# Mutations in a minibinder designed against Survivin

The target was Survivin from Lophotrochozoa, possibly a single domain of the protein.

Target sequence: MASRGNKQEEFGKEFDMRFIHNRLASYSDWPFGEDCSCTPEKMAKAGFFHCPTENEPDLVKCYVCLKELDGWEPSDDPWLEHKRHSGKCPFLDYCNPDCSKKMTIENFLKLEKERQIILVRKEYSNVLEQVSVYSKQARKQMEVIVNKN

Starting binder sequence: GEDLKDIFKFLKFIIRAIIIKDRIKKILRIFQELIKKFVKEAKKKGDKDEALDLLEKVTEIIPEILERIEIDDLDFIDDHLFKLKKMKIKFR

Modelled complex:
Amino acid sequence: MASRGNKQEEFGKEFDMRFIHNRLASYSDWPFGEDCSCTPEKMAKAGFFHCPTENEPDLVKCYVCLKELDGWEPSDDPWLEHKRHSGKCPFLDYCNPDCSKKMTIENFLKLEKERQIILVRKEYSNVLEQVSVYSKQARKQMEVIVNKN
Amino acid sequence: GEDLKDIFKFLKFIIRAIIIKDRIKKILRIFQELIKKFVKEAKKKGDKDEALDLLEKVTEIIPEILERIEIDDLDFIDDHLFKLKKMKIKFR
Repeated sequence: MASRGNKQEEFGKEFDMRFIHNRLASYSDWPFGEDCSCTPEKMAKAGFFHCPTENEPDLVKCYVCLKELDGWEPSDDPWLEHKRHSGKCPFLDYCNPDCSKKMTIENFLKLEKERQIILVRKEYSNVLEQVSVYSKQARKQMEVIVNKN
Repeated sequence: GEDLKDIFKFLKFIIRAIIIKDRIKKILRIFQELIKKFVKEAKKKGDKDEALDLLEKVTEIIPEILERIEIDDLDFIDDHLFKLKKMKIKFR
């Protein structure tokens, strides 16, 4: 199981992915079937939605902690992999893999508050990364200038 | 009632989060425009030295300012959350 932290394209989809049926519906051409531990149903119950790329057909992402995972194997348990790779994710505190989706309104709002904090922190992290990227690009553009006398 | 007070607090929290995220996006746009000006002036003058010096200074200062603002924003949005979870401010 591999962790990957760089895909930031679907902020609105993370909002819609609060609901398990939307997470389940995101799975297309998933390579693991009913005889595996990492089925789309178990992935969705573990908080993951499918966000594949050309190079990573099994890429998934948690709608709460935003952790991206790929390199799945048939025997991988999505809940255990979530806990192993992102053990502090608030989803794991408020949800249970065998829970019947009965979340109190209070717990739903608390989880949503924690999700928004994570999104704010991620936005700051994204800005810091983009500052570095733009600075490097600007430096390259200026370094090719031959100073005039 | 108590339930209405809790819902109102939640709505205020969501609104604050939206405002914070919009402000962060504006800060990035301002930085991009500033950097474009540095490059444009260097090309216009045919002299890169002053523009490179300004770029390095701004690039060094911005992360420090953003980190301070982030702490204040997180405390503003939920003052109990930051105090209770300050050991989790750095996610891995």

All structures and binding effects were predicted by computation, and none was measured experimentally.

## Trial 1: p.Ala51Arg

The mutation p.Ala51Arg made predicted binding far weaker, and the starting design remained the parent sequence. Ala51, in binder helix 2, had rested against target Met142. The variant could not be placed reliably on the target, so its contacts were unknown. A long, charged side chain probably did not fit where a methyl group had met methionine.

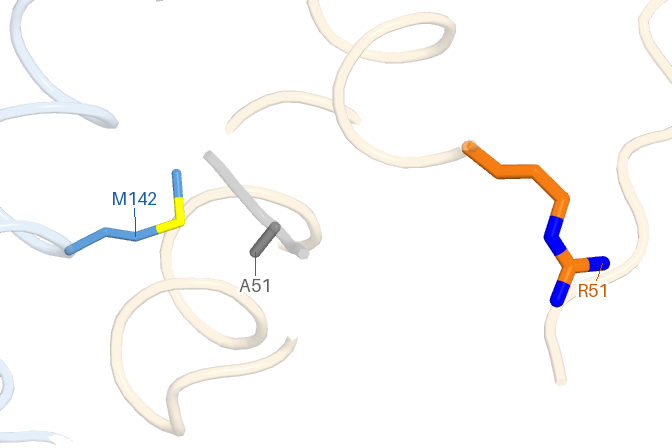
Binder p.Ala51Arg, overlaid on the earlier design's pose near target Met142, with the old side chain gray, the new one orange and the target residue blue. Only one of the repeated predictions is pictured each time, with dashes for its possible hydrogen bonds; the text counts only contacts that most of the models share.

## Trial 2: p.Ile35Leu

With p.Ile35Leu in helix 1, predicted binding was essentially unchanged, and the mutation was not kept. Ile35 had touched target Ala138, whereas leucine reached both Ala138 and Tyr134. Elsewhere, binder Ala42 lost contact with target Met142, and binder Lys48 lost a hydrogen bond to the backbone of target Ile145, possibly offsetting the gain.

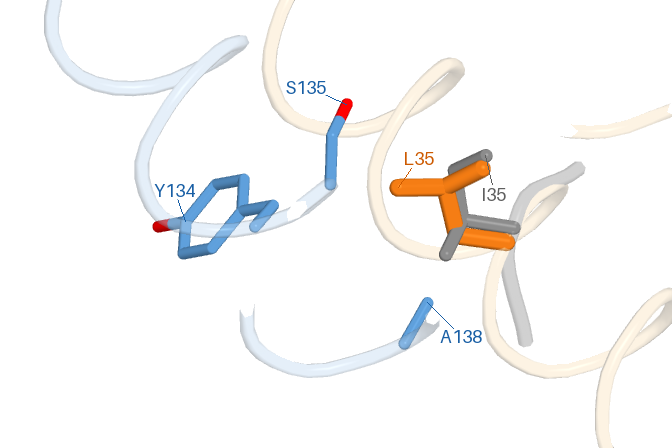
Binder p.Ile35Leu with target Tyr134, Ser135 and Ala138.

## Trial 3: p.Ala17Leu

The helix 1 variant p.Ala17Leu was superior by the score and became the parent sequence. Alanine had touched only target Gln116, while leucine extended to Ile117 and Val120 as well. Covering these nonpolar side chains was the likely benefit.

Nearby, binder Ile7 gained contact with target Ile105. The improvement came although binder Phe10 separated from target Glu112, binder Phe13 and Ile14 separated from target Gln116, and binder Asp3 and Asp6 approached the similarly charged target Glu106.

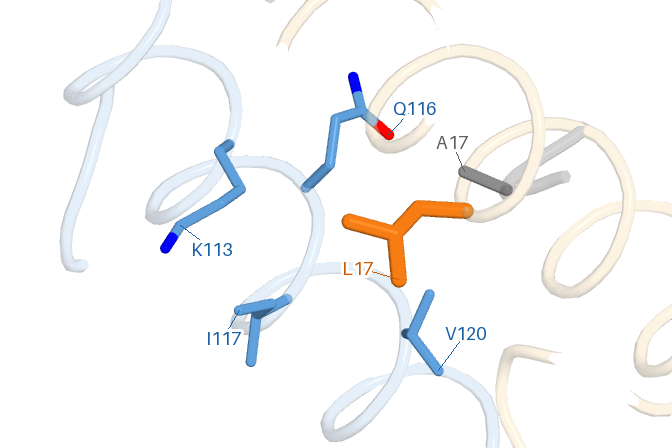
Binder p.Ala17Leu with target Lys113, Gln116, Ile117 and Val120.

## Trial 4: p.Ile35Leu

Repeated in the Leu17 background, p.Ile35Leu weakened predicted binding and was discarded. Here Ile35 had contacted target Tyr134, and leucine added Ala138. In binder helix 2, however, Leu52 lost target Glu143 and Pro63 lost target Leu128. These losses may have outweighed both the local gain and the separation of binder Asp3 from target Glu106. In neither background did moving the branch point of this side chain help.

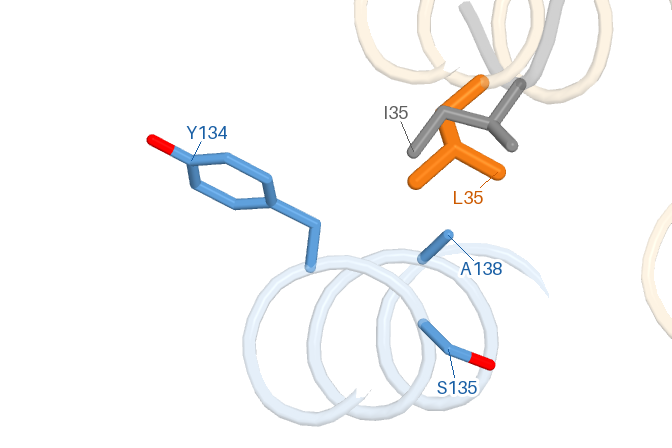
Binder p.Ile35Leu with target Tyr134, Ser135 and Ala138.

## Trial 5: p.Glu70Val

Predicted binding was stronger with p.Glu70Val in helix 2, and the mutation was carried forward. Glu70 had made no persistent target contact in the parent sequence, whereas valine lay against target Tyr124. A compact hydrophobic group plausibly suited the aromatic ring better than a flexible carboxylate, which is costly to remove from water. A contact between binder Leu52 and target Glu143 was lost.

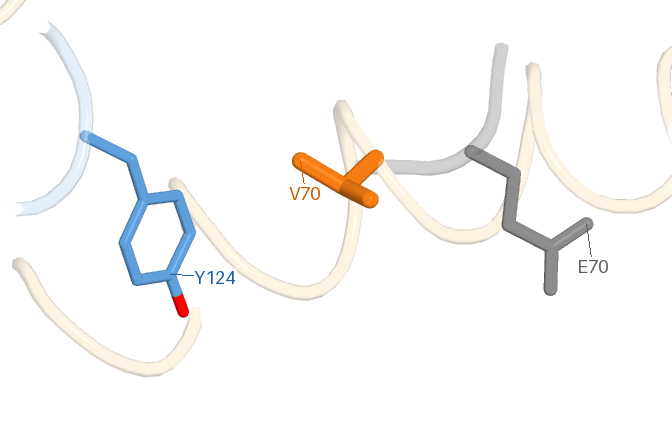
Binder p.Glu70Val with target Tyr124.

## Trial 6: p.Phe10Met and p.Phe13Glu

Together, p.Phe10Met and p.Phe13Glu in helix 1 were superior by the score, and both entered the parent sequence. Phe10 had contacted target Leu109, Lys110 and Lys113, while methionine lay against Glu106 and Leu109. Phe13 had also leaned on target Lys113, with which the new glutamate formed a salt bridge. Binder Asp6 was no longer close to target Glu106. Better charge complementarity could explain the gain, but neither mutation was tested alone.

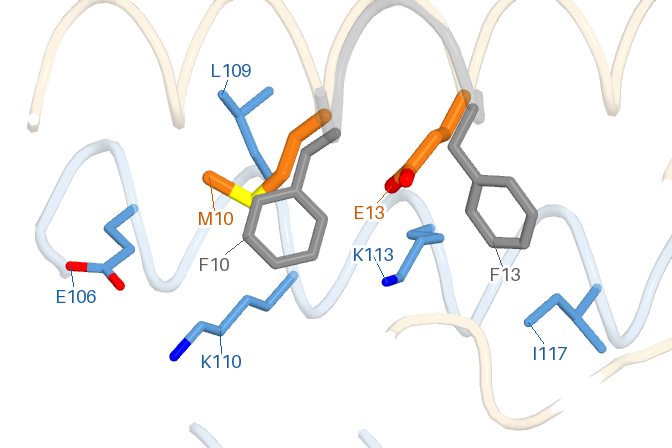
Binder p.Phe10Met and p.Phe13Glu with target Glu106, Leu109, Lys110, Lys113 and Ile117.

## Trial 7: p.Lys21Arg

The helix 1 mutation p.Lys21Arg was about equivalent by the score and was not adopted. Lys21 had formed a hydrogen bond to target Gln116 and touched Leu119 and Glu123. Arginine preserved the positive charge and the latter two contacts, but exchanged the hydrogen bond for contact with target Val120, apparently an even trade.

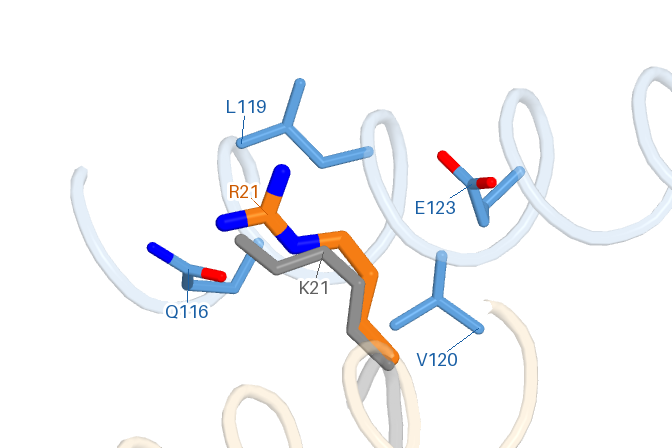
Binder p.Lys21Arg with target Gln116, Leu119, Val120 and Glu123.

## Trial 8: p.Leu28Tyr and p.Leu55Glu

Combining p.Leu28Tyr in helix 1 with p.Leu55Glu in helix 2 left predicted binding much the same, and neither was retained. Tyr28 kept contact with target Val127 and Gln130 but met Val131 in place of Tyr134. Glu55 lost target Ala138, kept Met142, and added a hydrogen bond and a salt bridge to the existing contacts with Ser135 and Arg139, respectively.

Binder Phe31 and Lys36 also reached target Tyr134, and the backbone of binder Leu52 formed a hydrogen bond with target Arg139. Against this, binder Gln32 and Thr59 lost their respective hydrogen bonds to target Tyr134 and Ser135, and binder Ala51 lost target Met142. The new interactions seemed largely to replace old ones, although the two mutations' effects could not be separated.

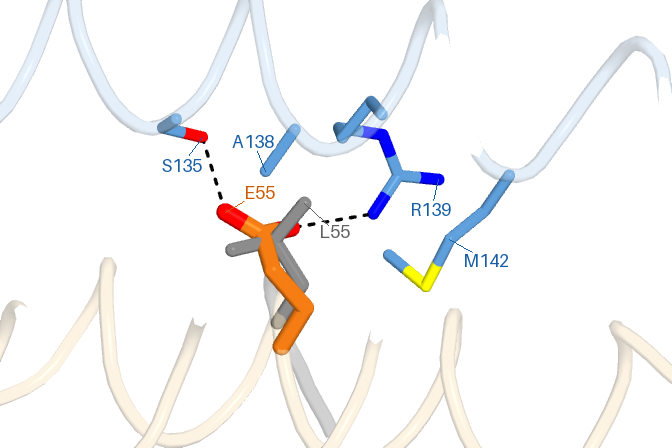
Binder p.Leu55Glu with target Ser135, Ala138, Arg139 and Met142.

## Trial 9: p.Lys43Leu

No appreciable change in predicted binding followed p.Lys43Leu in helix 1, so lysine stayed. Both side chains touched target Ile145. The methylene groups of lysine may already have supplied the nonpolar surface that leucine offered.

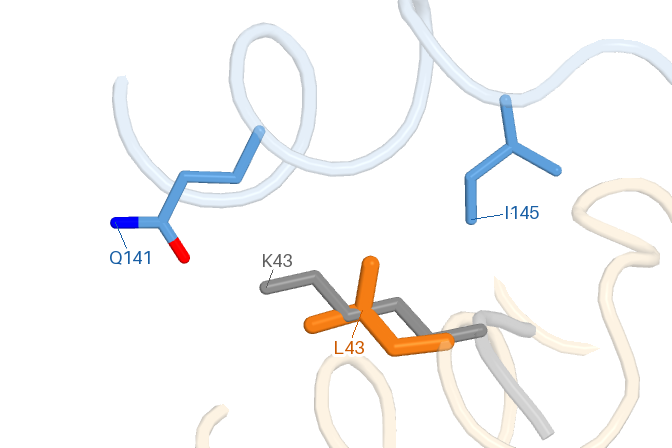
Binder p.Lys43Leu with target Gln141 and Ile145.

## Trial 10: p.Lys48Pro

The variant p.Lys48Pro was comparable to the parent sequence by the score and was set aside. Lys48, at the start of helix 2, had contacted target Met142 and Glu143, with a hydrogen bond to the Glu143 backbone. Proline kept Met142 and traded Glu143 for target Ile145 and Val146. These nonpolar contacts may have compensated, and proline is generally best tolerated in a helix's first turn.

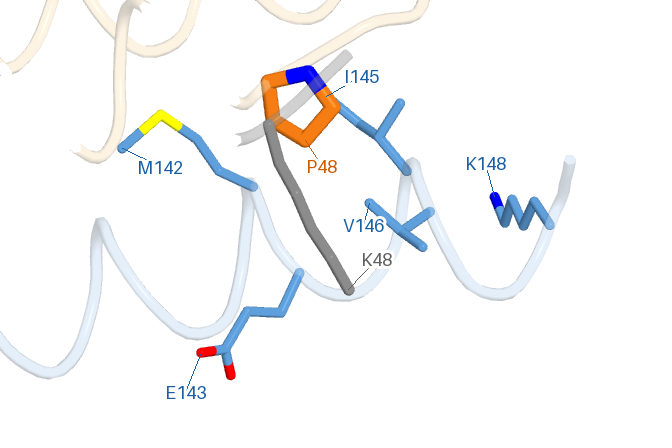
Binder p.Lys48Pro with target Met142, Glu143, Ile145, Val146 and Lys148.

## Trial 11: p.Lys25Phe

Predicted binding was little affected by p.Lys25Phe in helix 1, which was not kept. Like lysine, phenylalanine contacted only target Glu123, so the ring apparently found no hydrophobic partner. Binder Ile35 also lost contact with target Tyr134.

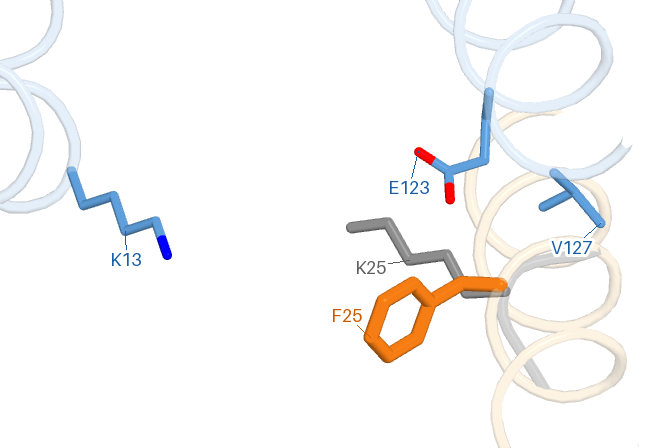
Binder p.Lys25Phe with target Lys13, Glu123 and Val127.

## Trial 12: p.Phe31Leu

The helix 1 mutation p.Phe31Leu was inferior by the score and was rejected. Phenylalanine had spanned target Val131 and Ser135, but leucine reached only Val131. Binder Thr59 gained contact with Val131 while losing its hydrogen bond to Ser135, and binder Ala42 lost target Met142. The larger ring probably filled space that supported the surrounding interface.

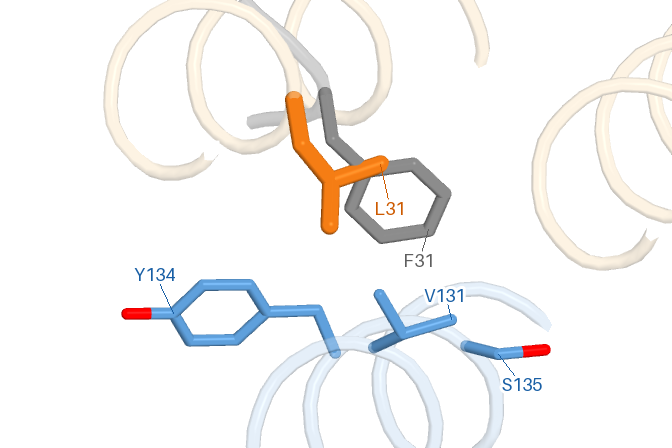
Binder p.Phe31Leu with target Val131, Tyr134 and Ser135.

## Trial 13: p.Lys88Ala

In helix 3, p.Lys88Ala was neutral by the score and was not carried forward. Lysine had only grazed target Tyr124, and alanine made no lasting contact, suggesting that this side chain contributed little.

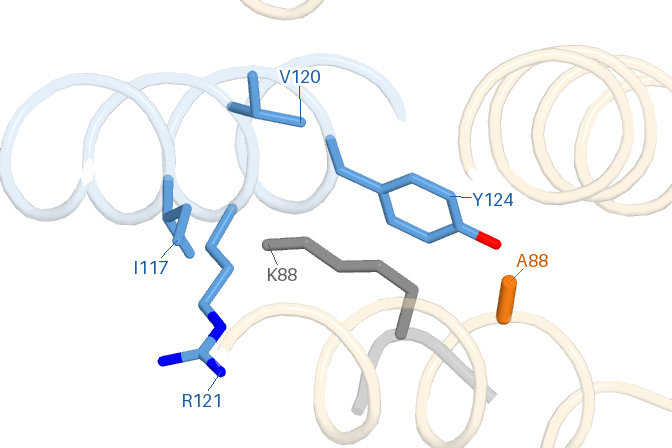
Binder p.Lys88Ala with target Ile117, Val120, Arg121 and Tyr124.

## Trial 14: p.Phe91Asp

The loop mutation p.Phe91Asp gave similar predicted binding, and the parent sequence stood. Phe91 had made marginal contact with target Ser125, and aspartate had no consistent partner. Tolerance of so large a chemical change fitted a position at the periphery of the interface.

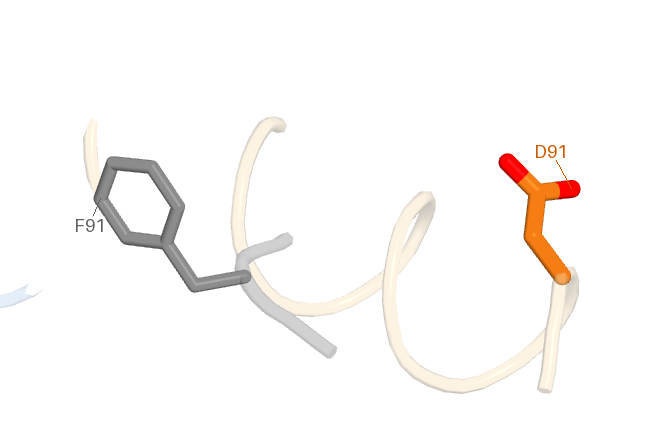
Binder p.Phe91Asp, with the old binder overlaid on the new pose and no target residue near enough to draw.

## Trial 15: p.Ile7His and p.Leu28Phe

Paired in helix 1, p.Ile7His and p.Leu28Phe roughly matched the parent sequence by the score and were not adopted. His7 kept contact with target Leu109 and added Ile105. Phe28 kept target Val127, Gln130 and Tyr134 and added Val131, which binder Ile62 no longer touched. The ring may simply have taken over an existing contact, although neither mutation was examined separately.

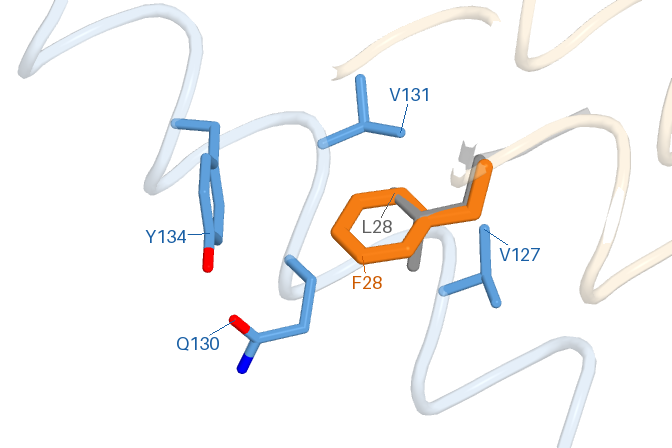
Binder p.Leu28Phe with target Val127, Gln130, Val131 and Tyr134.

## Final design and target preferences

The best design arose in trial 6 and carried p.Phe10Met, p.Phe13Glu, p.Ala17Leu and p.Glu70Val. It was far superior to the starting design by the score, and its interface was predicted with confidence.

Final binder sequence: GEDLKDIFKMLKEIIRLIIIKDRIKKILRIFQELIKKFVKEAKKKGDKDEALDLLEKVTEIIPEILERIVIDDLDFIDDHLFKLKKMKIKFR

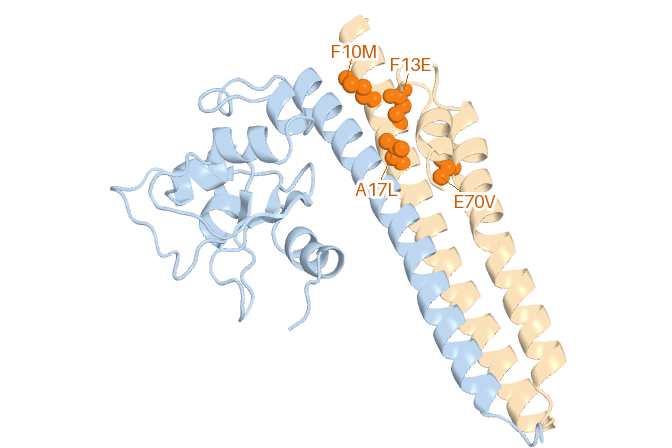
The final complex, with the target pale blue, the binder pale orange and side chains that differ from the start as orange spheres.

The predictions favored a largely nonpolar face on binder helices 1 and 2, laid along the target from Glu106 to Ile145. Binder position 17 did better with leucine reaching target Ile117 and Val120, and position 70 with valine against target Tyr124. Binder Met10 and Glu13 were favored as a pair, placing a flexible hydrophobic group on target Leu109 and an acid beside Lys113. Binder Ile24, Leu28, Phe31, Ile35, Val39, Leu55 and Leu66 supplied much of the remaining packing, while Lys21, Gln32 and Thr59 formed hydrogen bonds to target Gln116, Tyr134 and Ser135, respectively.

The predictions also favored keeping the binder's small Ala51, aromatic Phe31 and β-branched Ile35. The changes to avoid were arginine at position 51 above all, then leucine at 31 or 35. Peripheral changes, and mutations that exchanged one contact for another, brought no predicted advantage.